# Substitutions in a nanobody against a CheY-like receiver domain

The target is a response regulator receiver domain protein (CheY-like) from Anaeromyxobacter.

Target sequence: MDAPAPHRILVVDDNEILRTLLAQALESGGYVALAADSAESALDVARFDPPDLCVVDEVMPGMRGSDLIRVFRASPDPRLRTMPIIGLSGVAGADRALLEAGADVAIRKPFAEGPLLELVGRWLARVPGPTLVHG

Starting nanobody, numbered sequentially along the chain: QWQLVESGGGLVQAGGSLRLSCTASGFTVSSFLMAWYRQTAGNEREWVAFIISDGSTIYAKSVKGRFTISRDNAKNTVYLQMNSLKPEDTAVYYCATIARAPGTSPWVIYWGQGTPVTVSS

Folding the sequences together gives this model.
Amino acid sequence: MDAPAPHRILVVDDNEILRTLLAQALESGGYVALAADSAESALDVARFDPPDLCVVDEVMPGMRGSDLIRVFRASPDPRLRTMPIIGLSGVAGADRALLEAGADVAIRKPFAEGPLLELVGRWLARVPGPTLVHG
Amino acid sequence: QWQLVESGGGLVQAGGSLRLSCTASGFTVSSFLMAWYRQTAGNEREWVAFIISDGSTIYAKSVKGRFTISRDNAKNTVYLQMNSLKPEDTAVYYCATIARAPGTSPWVIYWGQGTPVTVSS
Repeated sequence: MDAPAPHRILVVDDNEILRTLLAQALESGGYVALAADSAESALDVARFDPPDLCVVDEVMPGMRGSDLIRVFRASPDPRLRTMPIIGLSGVAGADRALLEAGADVAIRKPFAEGPLLELVGRWLARVPGPTLVHG
Repeated sequence: QWQLVESGGGLVQAGGSLRLSCTASGFTVSSFLMAWYRQTAGNEREWVAFIISDGSTIYAKSVKGRFTISRDNAKNTVYLQMNSLKPEDTAVYYCATIARAPGTSPWVIYWGQGTPVTVSS
């Protein structure tokens, strides 16, 4: 019986503990997690192994998540330009920055695995919902 | 009219250096994300370096430590200093900025015409 290839989800967060937890949650949901610890690493990973969806934290050293989102949305590669992007927000204002840059939805920290996986599934299926989600 | 004009490309031997310039008109380089991209034959353009409005810089892994992006706000010009050049750096180099398209919400890249760089072994 042929199953479709699992979706590949890029997780971008400089926090090693959260990045690991997010990757584990995504893999438990049947996805392939691609991990990046910076905007630079995320751009490199996306070029070699283009993801189906990106989860990106706003607060990172150097290029912020919102800056990275603007680069993706302006990308010459239509797969990166149109891919669903979920922003991770730790404080008020970060969710606005993520959404204004072109994230499809922002989820506020802390959040549970279940709501994250539901959001990922919804956006991979292109079923829009609220633009801000609490965990 | 927004314009980006690159200059400084040419032929250089491996291990050498070049400095690319990009002069902008119609907008202020310090107000936008500015970038260098490059394109090798048969491939899509790939990013090389970004400089953000607050002055922060990031680099592609293949060029980090060898290339430096900078800007001179008085001349409205962005630079790419390329040191320790390798034959793999041979490409057409494009200056770019990212901005919203008028009357829409998507971010788009505005490109210069490109400046060719050839690194011979």

All structures and outcomes here are computed predictions, with no experimental check.

1. What does Y59A do in the binder's CDR2? Prediction: The modelled interface improves. The starting design has no reliable placement on the target, whereas the variant settles with A59 just grazing target E40. So light a contact does not explain the gain. This variant becomes the current lead.

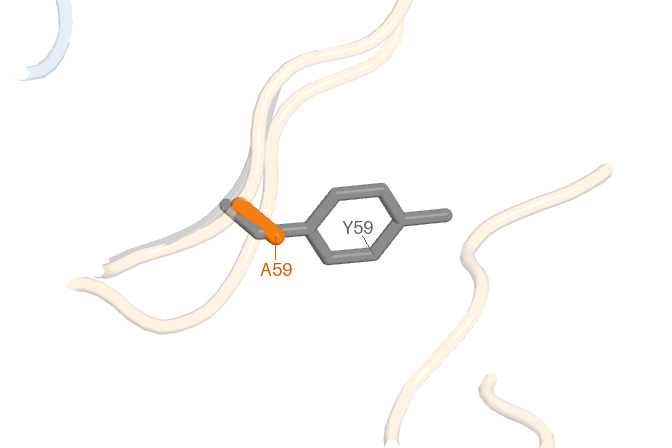
Y59A, with no target residue near enough to draw; close-ups show old side chains in gray, new ones in orange and target residues in blue. Each close-up shows one of several predicted models, with close polar atoms joined by dashes; the discussion ignores those that don't recur across predictions.

2. How does I98L in CDR3 fare? Prediction: It falls far behind the current lead. I98 rests against target R70, V71 and A74, while the leucine variant cannot be placed with confidence. The two side chains are equal in size, so this helical patch probably selects for branching and shape.

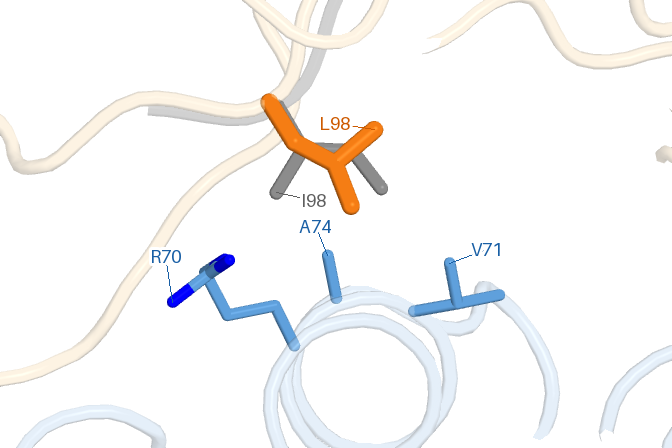
I98L beside target R70, V71 and A74.

3. What follows from L33I+F50W, in CDR1 and CDR2? Prediction: The pair is expected to destabilize the complex severely. L33 had brushed target M63, D67 and V71, and F50 had packed against L43, M63 and V71; now no dependable binding mode remains. Tryptophan may be too bulky there, although this step cannot separate the substitutions.

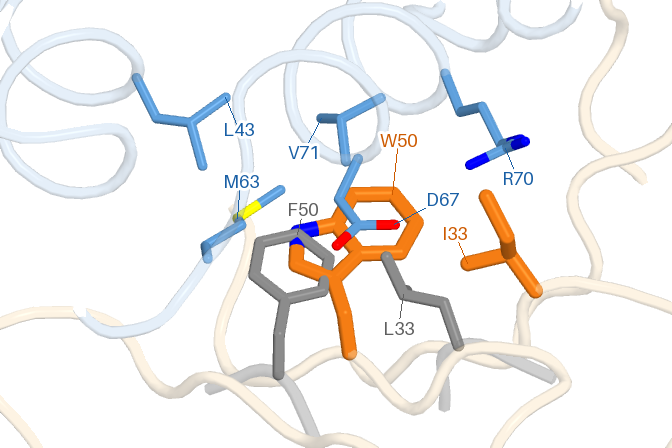
L33I+F50W with target L43, M63, D67, R70 and V71.

4. Does P106E in CDR3 matter? Prediction: It comes out far ahead and is carried forward. Neither residue keeps a steady hold on the target, so contacts do not explain the result. A freer loop backbone or the added charge might contribute.

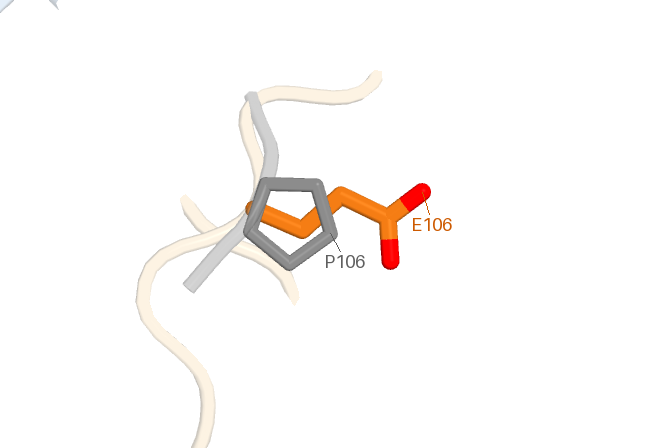
P106E, with no target residue near enough to draw.

5. What about S56G+R100P, in CDR2 and CDR3? Prediction: The variant underperforms badly in silico. Binder position 56 goes from packing against target G62 to skimming it, and binder R100's hydrogen bond to the backbone of target E100 disappears. Proline cannot donate such a bond, and both substitutions alter backbone flexibility, so either could be responsible.

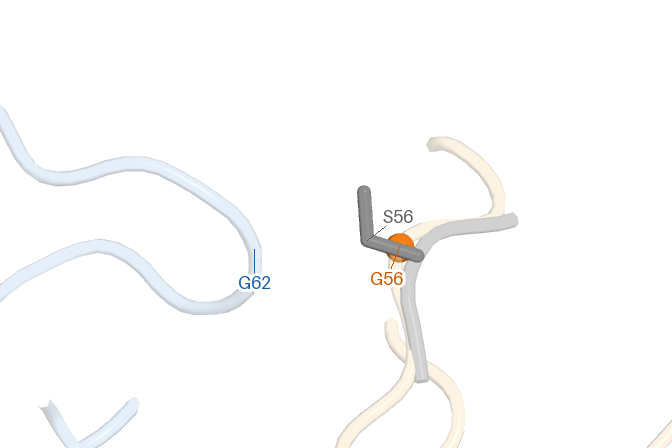
S56G next to target G62.

6. How does CDR3 respond to R100K+I109M? Prediction: The pair comes out ahead and joins the current lead. Binder K100 gives up arginine's hydrogen bond to target E100, while M109 lies against target A74 as isoleucine did. Framework residues Y37 and W111 gain contact with target P76. Aromatic rings pack well on proline, which may outweigh the lost bond.

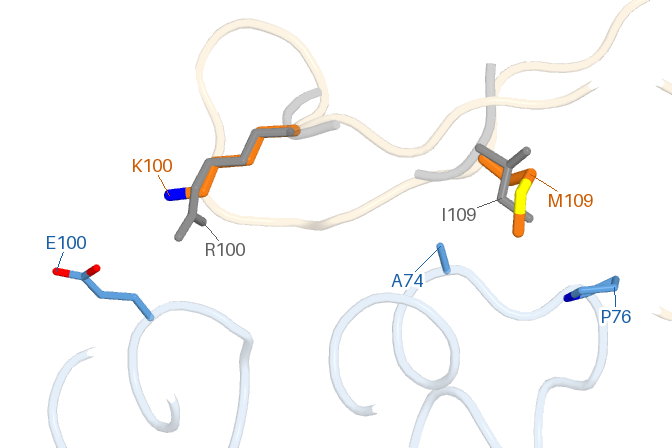
R100K+I109M with target A74, P76 and E100.

7. What is the effect of L33W+A59Y? Prediction: The modelled interface deteriorates sharply. In the current lead, L33 grazes target M63 and V71, and the backbone of A59 hydrogen-bonds to target E40. The variant has no trustworthy placement. Both substitutions add large rings, so crowding is plausible, though its source is unresolved.

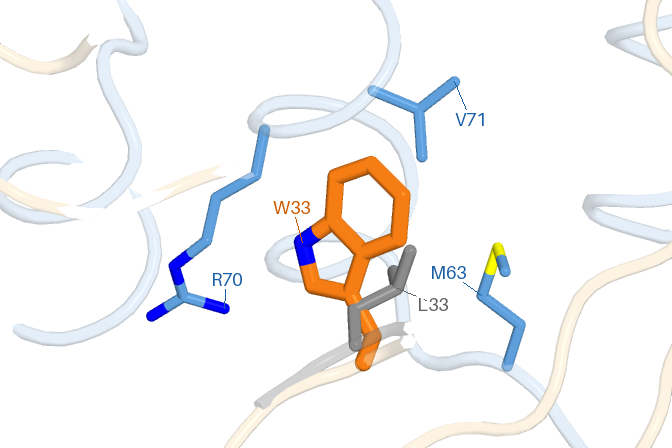
L33W laid onto the earlier design's pose, near target M63, R70 and V71.

8. What happens with W107R in CDR3? Prediction: It is expected to destabilize the complex greatly. W107 packs against target R70, R73 and A101 and hydrogen-bonds to the backbone of target E100 and A101. With arginine, no convincing complex forms in the model. Losing the broad ring and bringing positive charge near two target arginines probably both hurt.

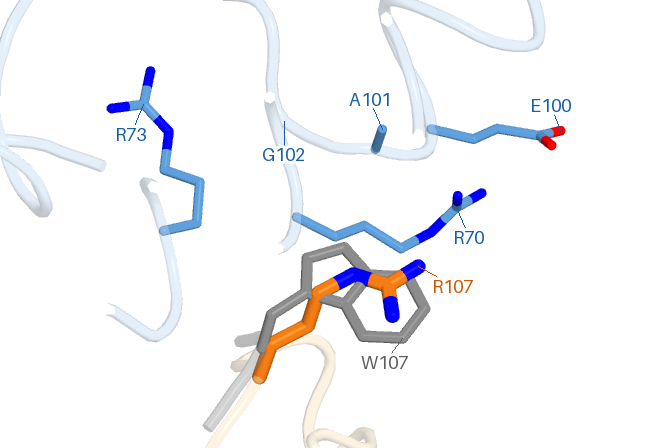
W107R laid onto the earlier design's pose, among target R70, R73, E100, A101 and G102.

9. Where does S56G+M109W leave the design? Prediction: It lands far behind. S56 had rested on target G62 and M109 on target A74, but the variant's position is uncertain. Tryptophan may crowd the helix, or glycine may loosen CDR2; neither is tested alone.

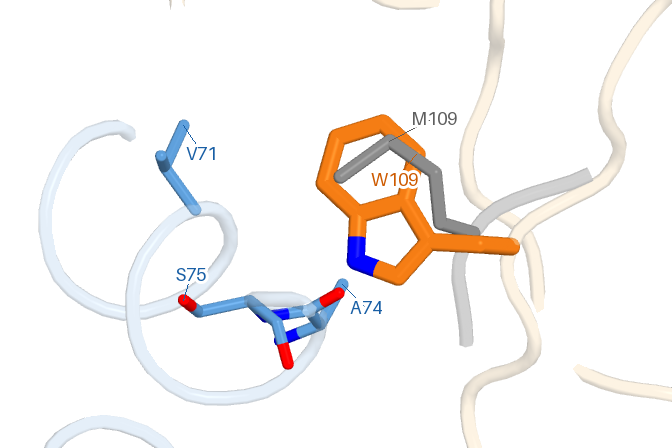
M109W laid onto the earlier design's pose, by target V71, A74 and S75.

10. How does F50Y+W107R compare? Prediction: It underperforms heavily in silico. The current lead sets F50 against target L43, M63 and V71, and W107 against R70, R73 and A101, whereas the variant finds no reliable fit. W107R was damaging enough alone in step 8, so this says little about tyrosine at binder position 50.

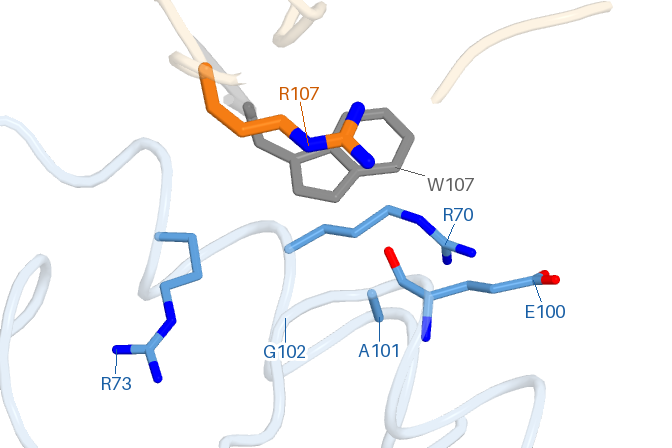
W107R overlaid on the earlier design's pose, with target R70, R73, E100, A101 and G102.

11. What does L33I+A59Y bring? Prediction: The pair is expected to stabilize the complex, and both are kept. Where leucine only brushed target M63 and V71, I33 packs against D67 and R70. Y59 retains the backbone hydrogen bond to target E40, which needs no particular side chain. Binder E46 and W47 lose their packing on target R47 and E40, respectively. Firmer contact at position 33 may compensate. Both substitutions belonged to losing pairs in steps 3 and 7, which shows how little a pair's outcome can say about each member.

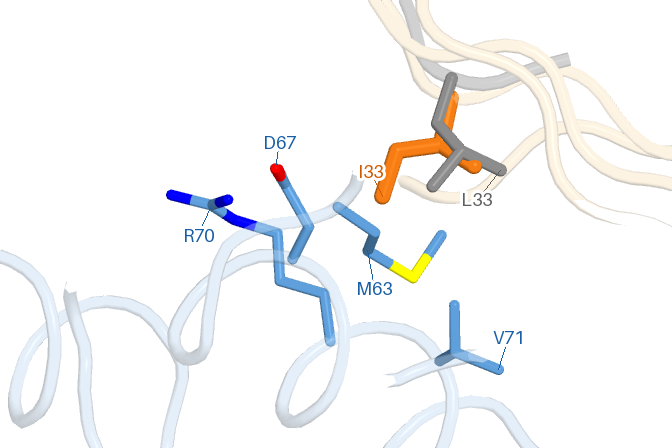
L33I with target M63, D67, R70 and V71.

12. What comes of F50S+K100R? Prediction: The modelled interface deteriorates drastically. In the current lead, binder K100 now forms a salt bridge with target E100, and F50 covers target L43, M63 and V71. The variant cannot be positioned reliably. Arginine preserves the charge, so putting a small polar serine against the hydrophobic patch is the likelier cause.

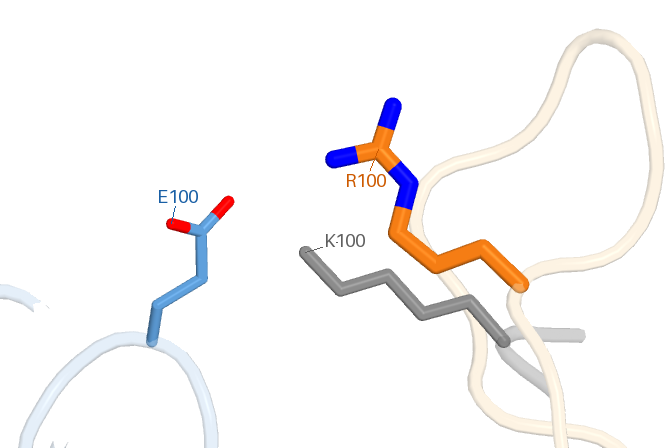
K100R laid onto the earlier design's pose, near target E100.

13. How does S56Y+E106Q turn out? Prediction: It outperforms the current lead in silico and replaces it. Y56 packs against target G62 as serine did, and Q106, like glutamate, makes no lasting contact. Binder K61 gains a backbone hydrogen bond to target D44, while F50 loses touch with target M63. A flat ring may cover the glycine better, but neither substitution can claim the gain alone.

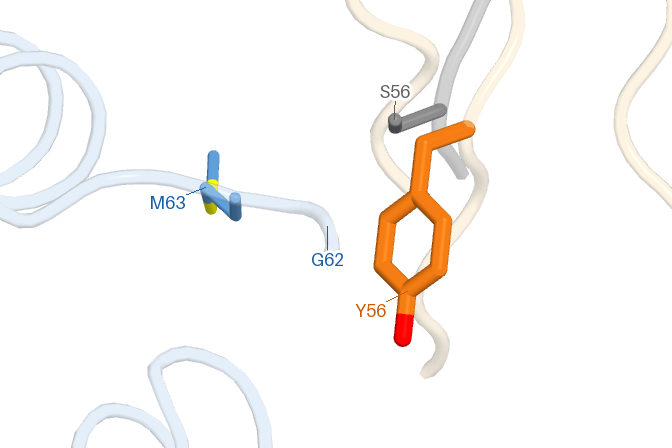
S56Y beside target G62 and M63.

14. What does I58Y do in CDR2? Prediction: It comes out far behind. I58 packs against target E40 and M63. Tyrosine keeps both contacts, adds G62 and hydrogen-bonds to the M63 backbone, while binder F50 regains M63. These contacts do not explain the loss, and they show that touching more of the target need not help.

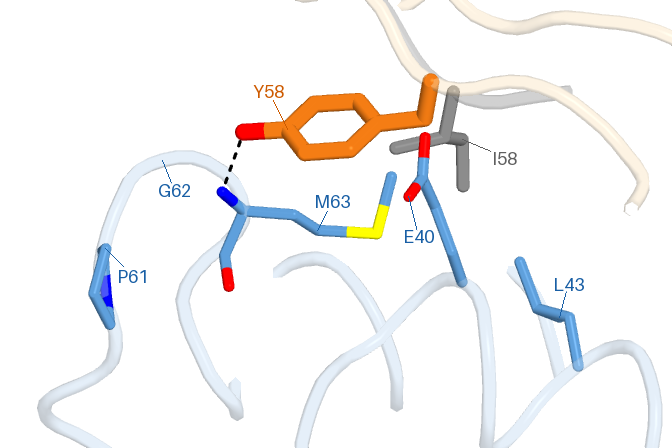
I58Y with target E40, L43, P61, G62 and M63.

15. What results from F50L+Y56F? Prediction: The pair is expected to destabilize the complex strongly. F50 had lain against target L43 and V71, and Y56 against G62; the variant has no well-defined binding mode. Leucine is hydrophobic but lacks the ring, while phenylalanine lacks tyrosine's hydroxyl, and either loss could matter.

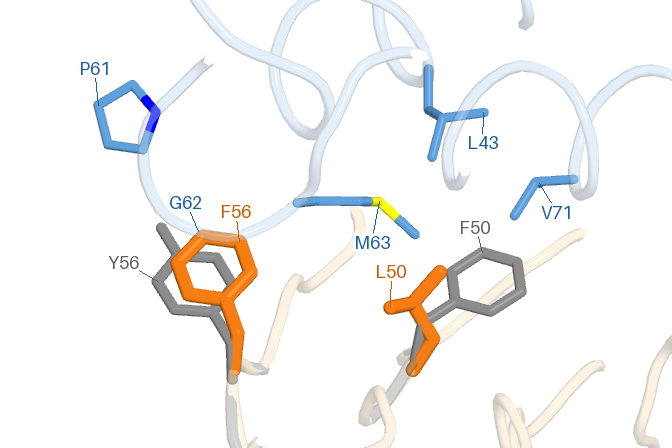
F50L+Y56F laid onto the earlier design's pose, with target L43, P61, G62, M63 and V71.

16. How does F50W fare alone? Prediction: It underperforms by a wide margin in silico. The larger ring keeps target V71 but trades L43 for M63, and binder I33 loses its packing on target D67. This suggests that the patch fits phenylalanine closely and that extra bulk disturbs neighboring contacts.

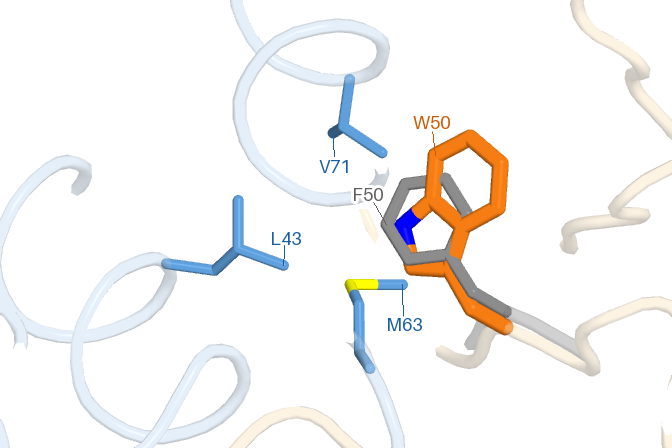
F50W against target L43, M63 and V71.

The best design overall is the one from step 13, which differs from the start by L33I+S56Y+R100K+P106Q+I109M. It comes out far ahead of the start in the prediction, with a confidently modelled interface.

Final sequence: QWQLVESGGGLVQAGGSLRLSCTASGFTVSSFIMAWYRQTAGNEREWVAFIISDGYTIYAKSVKGRFTISRDNAKNTVYLQMNSLKPEDTAVYYCATIAKAPGTSQWVMYWGQGTPVTVSS

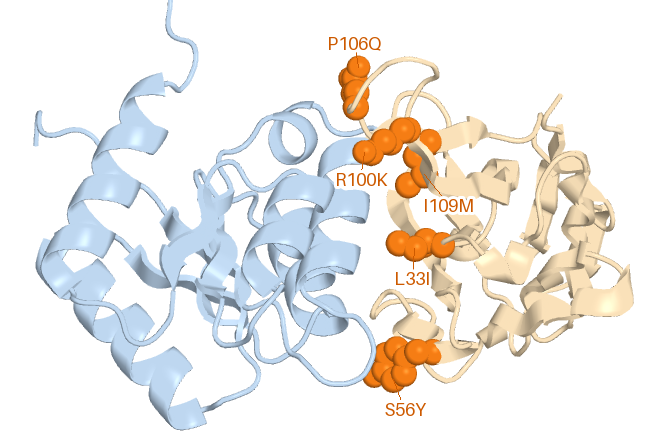
The whole final complex, with the target pale blue, the binder pale orange and side chains that differ from the start as orange spheres.

The predictions favor a binder with closely fitted hydrophobic side chains: F50 on target L43 and V71, I58 on E40 and M63, I98 on R70, V71 and A74, and W107 on R70, R73 and A101, where it also hydrogen-bonds to the target backbone. Around these, binder I33 meets target D67, I52 meets M63, Y56 meets G62 and M109 meets A74, while the rings of Y37 and W111 rest on P76.

Polar contacts complete the modelled interface. Binder E46, K64 and K100 form salt bridges with target R47, E40 and E100, respectively, and binder Y59 and K61 make backbone hydrogen bonds to target E40 and D44. At binder position 106, the favored designs carry glutamate or glutamine in place of proline.

The predictions argue against I98L, W107R, I58Y and F50W, each costly alone. Tryptophan at binder position 33 or 109, glycine at 56, proline at 100, and serine, leucine or tyrosine at 50 appear only in losing pairs, so the case against them is less certain.